A nanobody against a YCII-related domain-containing protein

An arginine with a long, positively charged side chain sits on a strand of this target, a YCII-related domain-containing protein from Pseudomonadota. That strand and a neighboring helix form the site addressed by a nanobody, a single antibody domain. All structures and binding effects described here come from computation; none was measured at the bench.

Target sequence: MLYVRLCLDAPGSLDLRRKHREERQAYLDSGAIRIIEGGPVCASDSGDAYVGTFMLIEADSREEVVAYHQNDPFTKAGIYERSFIMRFKKNIG

Starting nanobody: QVQLVESGGGSVQAGGSLRLSCAASGNTDSIAGYGWFRQAPGKEREGVAALWLLEVNPYYADSVKGRFTVSLDNAKNTVYLQMNSLKPEDTALYYCAASRDPLARGPLALSTFDYWGQGTQVTVSA

Co-folded model of the target and the binder:
């Protein structure tokens, strides 16, 4: 099944993102879950003011994605204020 | 068309624990979030804890953070409030509430919630 994982940053999170960048990249590279696509989401069309993380994930259950989320170094560092995990039914593309 | 029935209230000494339950029935597929509220005598009803089905993390009032835990058993359509380290100021009538709004636009605000239980009394003696 496909899942959207959307995490929105707490205020002032950019320094924490930089601090944990290498640990987070190692987690993404670990293959702990099948990520179809993902990356930071931006506040505007100009600049790289990251305000969150988006991922499209293939997994067997929502609970598997929640477990993956809880082990993310950015989650553990308190970067995310609000996090959403929801089943995605691909209808276009 | 959603019914909420609270249970688990009672009397406890300060420092004690209680676990509240709220069983949902009826059109439970329409429920997108659950909340716990409380009303002490002479005070306004206030949000205590809430969870939204789409969100990973629950919401808590500052006064209960670290002491109270909200959780959901989806199979039983039952939401719980685990209350630890209880204080006399936690004495109140506790209400379960449910929201149809999939987006938590004021997760502890009264106006966010569509369905309400009858309440269960919690009394914490010094």
């Amino acid at each position: 099944m496909l899942y959207v994982r959307l995490c929105l940053d707490a205020p002032g999170s950019l320094d924490l993102r930089r601090k944990h960048r290498e640990e987070r990249q190692a987690y993404l590279d670990s293959g702990a879950i099948r990520i179809i696509e993902g990356g930071p989401v931006c506040a505007s069309d100009s600049g790289d003011a990251y305000v969150g993380t988006f991922m499209l994930i293939e997994a067997d259950s929502r609970e598997e994605v929640v477990a993956y989320h809880q082990n993310d170094p950015f989650t553990k560092a308190g970067i995310y204020e609000r996090s959403f995990i929801m089943r995605f039914k691909k209808n276009i593309g | 068309q959603v019914q909420l029935v609270e249970s688990g209230g009672g009397s406890v000494q300060a420092g004690g624990s209680l676990r509240l339950s709220c069983a949902a029935s009826g059109n439970t597929d329409s429920i997108a979030g659950y909340g716990w509220f409380r009303q002490a005598p002479g005070k306004e009803r206030e949000g205590v804890a809430a969870l939204w089905l789409l969100e990973v993390n629950p919401y808590y009032a500052d006064s209960v953070k670290g002491r109270f835990t909200v959780s959901l058993d989806n199979a039983k359509n039952t939401v719980y409030l685990q209350m630890n380290s209880l204080k006399p100021e936690d004495t109140a009538l506790y209400y379960c509430a449910a929201s149809r709004d999939p987006l938590a636009r004021g997760p502890l605000a009264l106006s966010t919630f569509d369905y309400w239980g009858q309440g269960t009394q919690v009394t914490v003696s010094a």

Numbering runs sequentially along each chain and follows no antibody scheme. The arginine is target R82, and its strand continues through S83, F84, I85 and M86. The helical side of the site comprises R62, V66, H69 and Q70.

The starting nanobody engages the site through its CDR2 loop. The backbones of binder L53 and L54 hydrogen-bond to target R62, while binder L54 and V56 form backbone-to-backbone hydrogen bonds with target I85 and S83, respectively. Binder V56 also nestles against target H69, S83 and I85. Binder E55 forms a salt bridge with target R82 and rests on F84, and binder Y59 hydrogen-bonds to the same arginine. Every mutation below is in the nanobody, and each mutant is built from and compared with the incumbent, the best design up to that point.

E55K/N57Q is expected to hurt binding badly. The model finds no reliable placement for this mutant. In CDR2, lysine puts a positive charge where glutamate paired with target R82, so repulsion is a plausible cause. Binder N57 only grazed target Q70 and had less to lose, though the two effects cannot be separated. The starting design remains the incumbent.

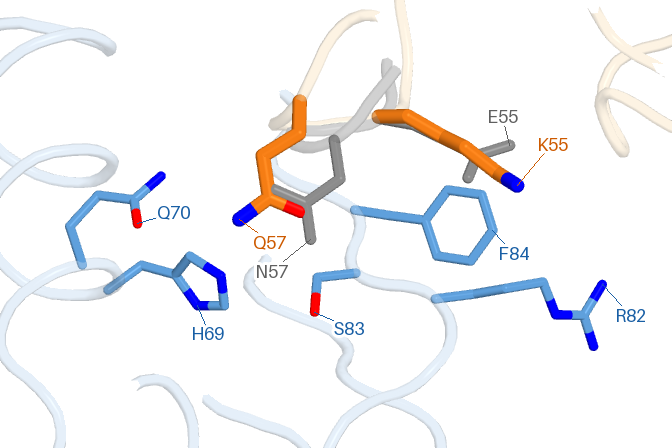
E55K/N57Q near target H69, Q70, R82, S83 and F84, with old side chains in gray, new ones in orange and target residues in blue. In every panel, a dashed line is a polar contact in that particular model; some don't hold up in repeat predictions, and the text doesn't count them.

E55N/Y59W is inferior by the score and is set aside. Its bound position is also uncertain. Both mutations alter partners of target R82: asparagine is shorter than glutamate and has no charge for a salt bridge, while tryptophan replaces the hydroxyl-bearing tyrosine with a larger ring system. Either could loosen the hold on the arginine.

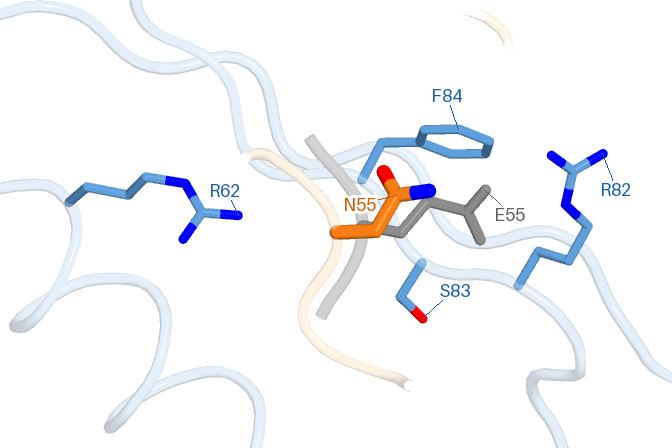
E55N, laid onto the earlier design's pose, beside target R62, R82, S83 and F84.

With E55D/V56M/A104V, the nanobody is far less likely to bind, by the model. No dependable complex emerges, and the incumbent stays. Aspartate keeps the negative charge but is one carbon shorter, which may impair its reach to target R82 and F84. Methionine asks for more room than valine among target H69, S83 and I85. Binder A104, in CDR3, had only brushed R82. The blame cannot be divided among the three.

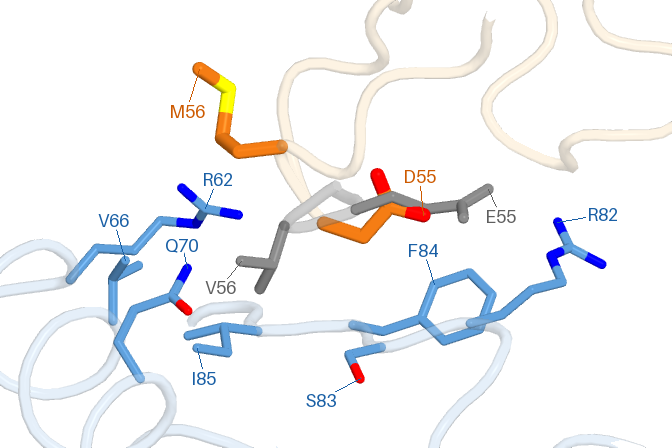
V56M and E55D, laid onto the earlier design's pose, with target R62, V66, Q70, R82, S83, F84 and I85.

L103F is expected to help and becomes the incumbent. Leucine at this CDR3 position had no consistent contact with the target, whereas phenylalanine lies against target F84 and M86. A broad, nonpolar ring is a natural partner for another aromatic ring and a methionine. The backbone of neighboring binder A104 also gains a hydrogen bond to target R82, suggesting that the ring helps seat the loop. As the only mutation, it can take the credit.

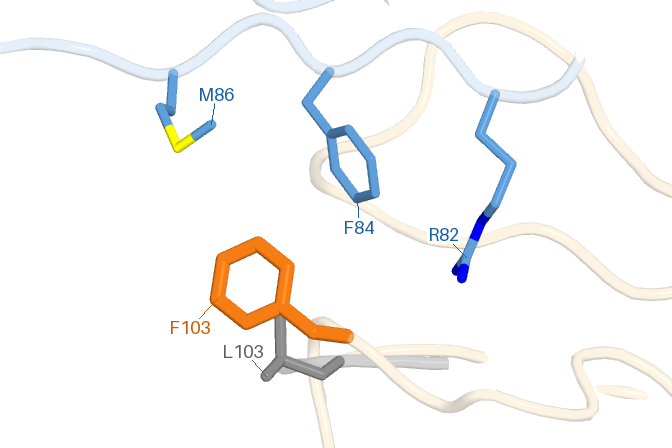
L103F with target R82, F84 and M86.

L54V/Y59H is superior by the score, and both mutations are carried forward. Valine does what leucine did in the incumbent, keeping the backbone hydrogen bonds to target R62 and I85 and the packing against M86. Histidine leans on target R82 where tyrosine hydrogen-bonded to it. Valine favors extended backbone shapes and may suit a segment paired with a strand, but the contacts alone do not explain the gain.

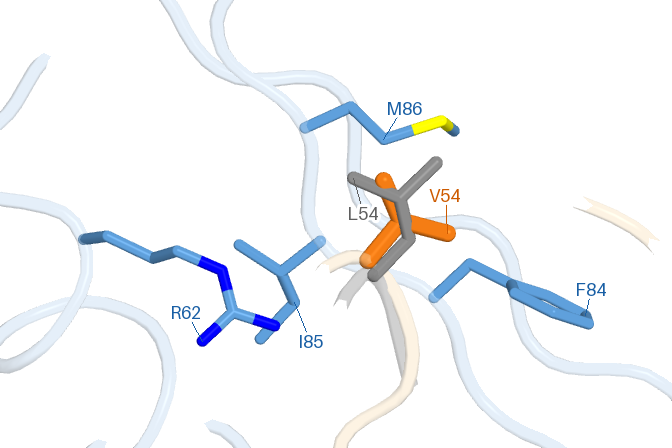
L54V among target R62, F84, I85 and M86.

By the model, V56S/H59W is much less likely to bind, so it is dropped. The nanobody has no convincing position on the target. Serine could in principle keep the backbone bond to target S83, but it offers little of the nonpolar surface that valine set against H69 and I85. Tryptophan brings extra bulk beside target R82, and this is the second mutant carrying it to lose a clear pose.

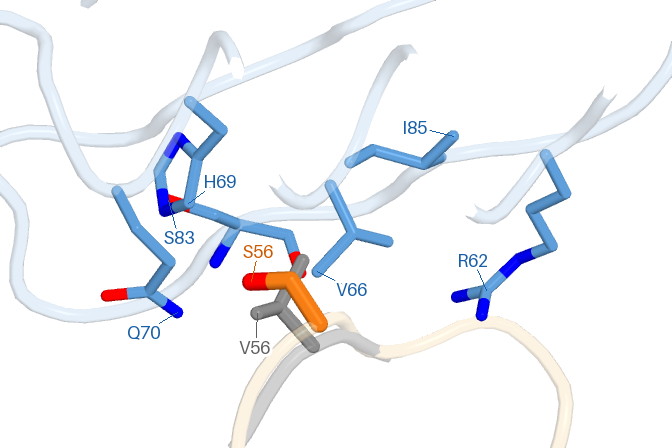
V56S with target R62, V66, H69, Q70, S83 and I85.

E55S/V56Y is far inferior by the score, leaving the incumbent in place. Again the complex cannot be modelled with confidence. Serine is too short and neutral to reproduce the glutamate's salt bridge to target R82, and tyrosine may overfill the space valine occupied between helix and strand.

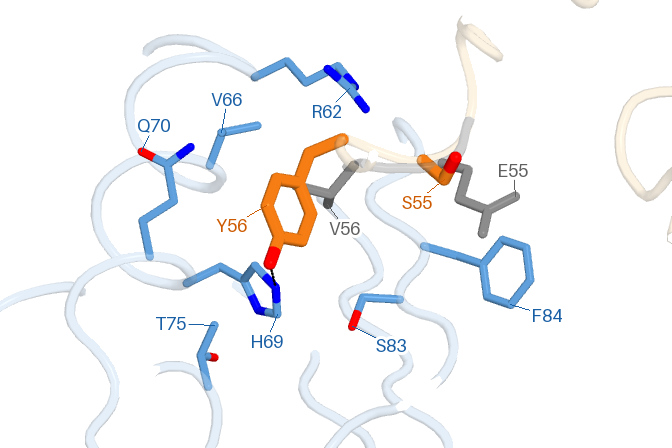
V56Y and E55S with target R62, V66, H69, Q70, T75, S83 and F84.

Y34T/H59Y is expected to make little difference and is not adopted. Binder position 34, in CDR1, has no lasting target contact with either side chain. Restoring tyrosine at 59 restores its hydrogen bond to target R82, and binder V54 gains packing against target F84, but binder A104 loses its backbone bond to R82. These changes may offset each other. The tie suggests that either histidine or tyrosine can serve at 59.

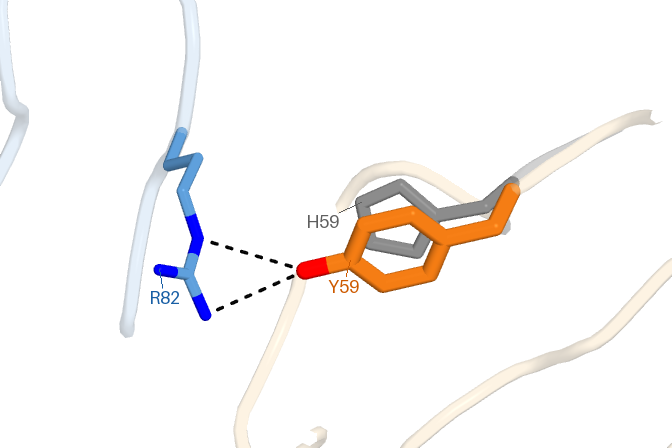
H59Y beside target R82.

For N57R/H59I, the score is inferior, and the incumbent stands. Arginine at 57 trades a faint contact with target Q70 for equally faint ones with Y80 and E81. Isoleucine at 59 does not maintain contact with target R82, and the backbone bond from binder A104 to R82 disappears too. Weaker engagement of that arginine is a reasonable reading, since isoleucine has neither a flat ring nor a polar group to offer it.

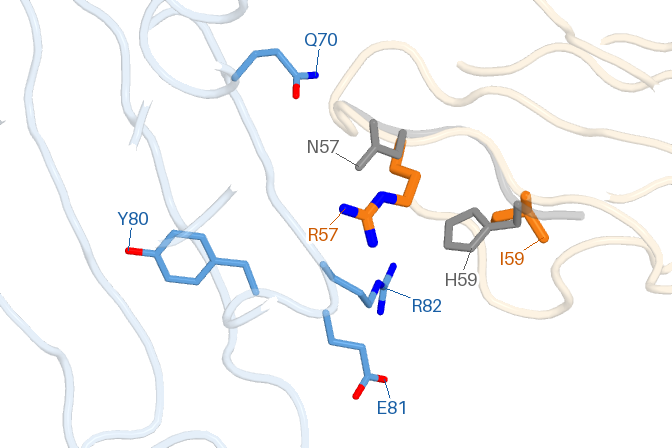
N57R and H59I with target Q70, Y80, E81 and R82.

N57M/P107L is expected to hurt considerably and is discarded. Methionine at 57 skims target Q70 as asparagine did, and leucine at 107, in CDR3, skims target R82 as proline did. Elsewhere, binder H59 loses its packing on R82 while binder V54 gains some on target F84. These modest shifts do not account for so large a drop. Removing proline may make CDR3 less rigid, but that is conjecture.

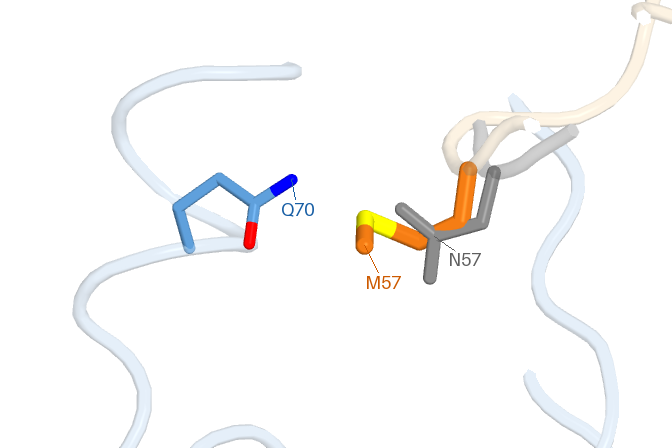
N57M next to target Q70.

The model rates E55D/F103W far less likely to bind, and neither mutation is kept. It cannot settle on a bound arrangement. Aspartate again shortens the acid that reached target R82, while tryptophan enlarges the ring that fitted against target F84 and M86. Charge and aromatic character are both preserved, which hints that size matters at one or both positions.

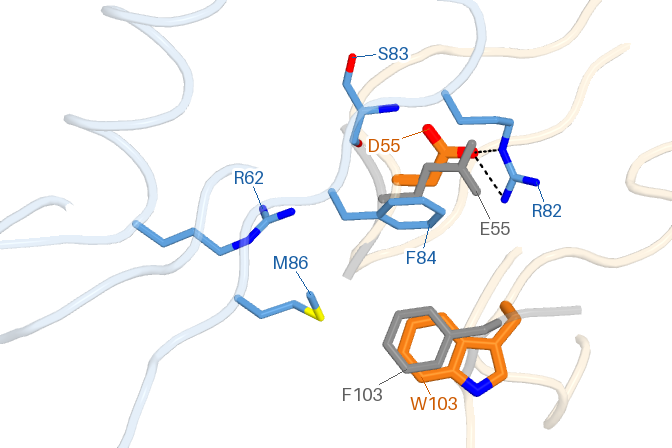
E55D and F103W with target R62, R82, S83, F84 and M86.

W52M/G106H is superior by the score and takes over as incumbent. Neither binder position, 52 in CDR2 or 106 in CDR3, holds a steady contact with the target before or after mutation, so the contacts leave the gain unexplained. An indirect effect on loop shape is possible, since both lie near binding residues in the sequence.

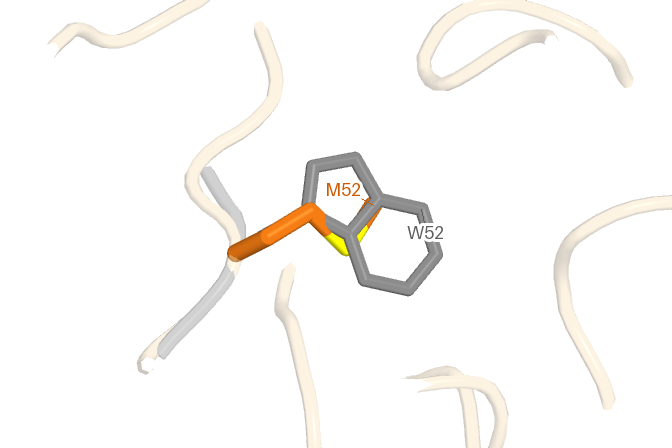
W52M, with no target residue close enough to be drawn.

N57E/F103Y is expected to hurt, so the incumbent is retained. Glutamate at 57 replaces a glancing contact with target Q70 by hydrogen bonds to target H69 and the backbone of S83. Tyrosine at 103, however, loses the packing on target F84 and only just reaches M86. Its hydroxyl may be poorly suited to that nonpolar patch. New hydrogen bonds do not guarantee a better design, perhaps because polar groups must give up water to form them.

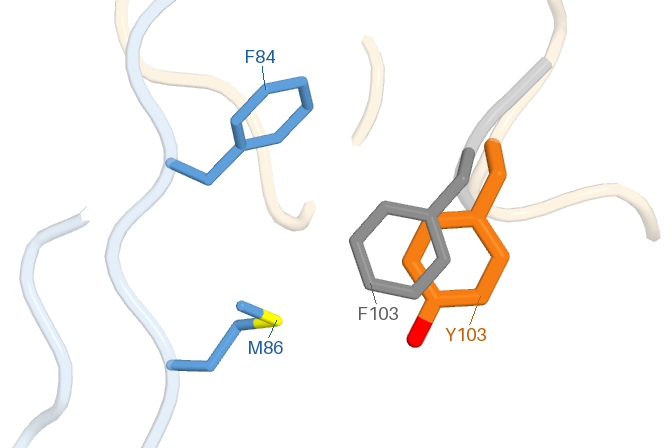
F103Y with target F84 and M86.

F103A/R105G leaves the nanobody much less likely to bind, by the model, and is rejected. Alanine no longer reaches target F84 or M86, and glycine gives up the light touch that binder R105 had on target R82. Binder V54 also loses its backbone bond to target R62, so the disturbance extends into CDR2. Loss of the ring fits the earlier gain from L103F, though glycine's flexibility may contribute.

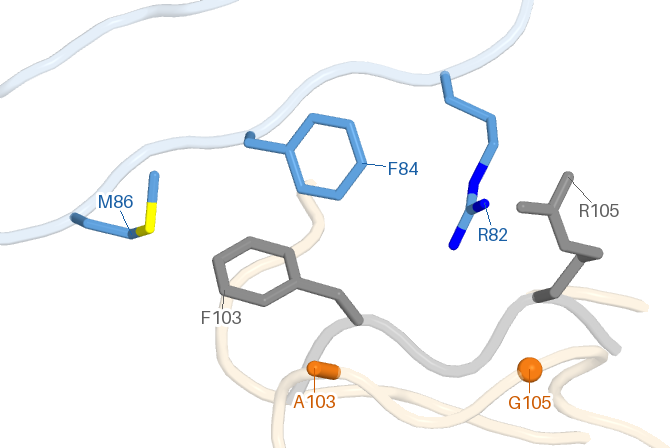
F103A and R105G with target R82, F84 and M86.

By the score, E55K/R105N is greatly inferior, and the incumbent holds. The model offers no trustworthy pose. Binder R105 was only marginally in contact with target R82, whereas binder E55 supplied the salt bridge. Lysine at 55 has now accompanied a steep drop with two different partner mutations, which strengthens the case against a positive charge there.

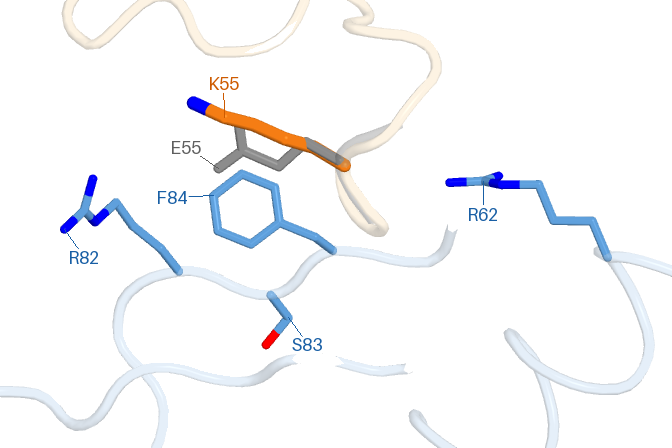
E55K with target R62, R82, S83 and F84.

L53I/A104P/F113Y is expected to help, and all three mutations enter the incumbent. Isoleucine at 53 keeps the backbone hydrogen bond to target R62, and proline at 104 keeps the one to target R82. Position 113, in CDR3, has no regular target contact as phenylalanine or tyrosine. Proline and the branched isoleucine both restrict backbone motion and might hold the loops in a binding shape, but the unchanged contacts cannot say which mutation matters.

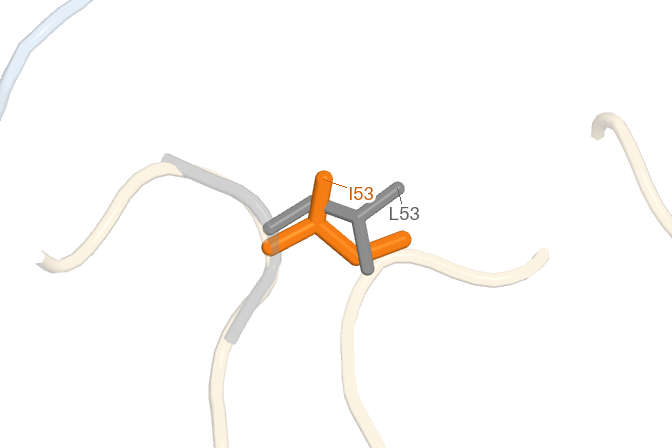
L53I, with no target residue near enough to appear.

I53L/V56H/F103T is far less likely to bind, by the model, and is not carried forward. Its placement on the target is unresolved. Leucine at 53 supported the backbone bond to target R62 in earlier incumbents, so suspicion falls mainly on the other two mutations. Histidine puts a polar ring in valine's place against target H69, S83 and I85, and threonine removes the ring that covered target F84 and M86.

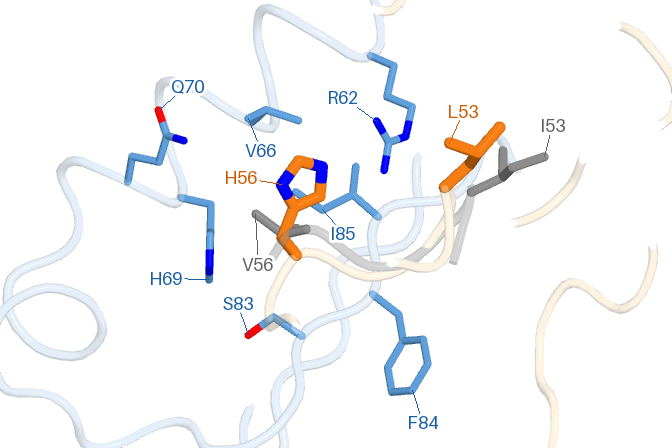
V56H and I53L with target R62, V66, H69, Q70, S83, F84 and I85.

The best design overall is the incumbent produced by L53I/A104P/F113Y. Relative to the start, it carries W52M/L53I/L54V/Y59H/L103F/A104P/G106H/F113Y. It is far superior by the score, and its interface is predicted with confidence.

Final nanobody: QVQLVESGGGSVQAGGSLRLSCAASGNTDSIAGYGWFRQAPGKEREGVAALMIVEVNPHYADSVKGRFTVSLDNAKNTVYLQMNSLKPEDTALYYCAASRDPFPRHPLALSTYDYWGQGTQVTVSA

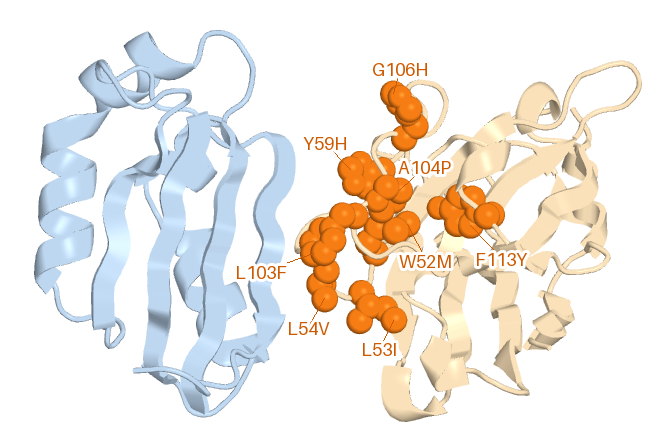
The whole final complex, with the target in pale blue, the binder in pale orange and the side chains that differ from the start as orange spheres.

The predictions favor a binder whose CDR2 backbone pairs with target S83 and I85 and hydrogen-bonds to R62, with isoleucine and valine at binder 53 and 54 in the best design. They favor glutamate at binder 55, to pair with target R82 and rest on F84, and a compact, nonpolar valine at binder 56, against target H69, S83 and I85. Every mutant altering 55 or 56 loses a reliable pose, although each carries other mutations as well. From CDR3, the model prefers phenylalanine at binder 103 over target F84 and M86, with the backbone of 104 bonded to R82. Histidine or tyrosine at binder 59 completes the hold on that arginine.

The predictions argue against shortening, neutralizing or reversing the acid at 55, against larger or polar residues at 56, and against tryptophan or isoleucine at 59. At 103, mutants with smaller side chains or other rings all fall short of phenylalanine. No mutant that replaces binder N57 or P107 is expected to help, so even these lightly engaged positions deserve caution.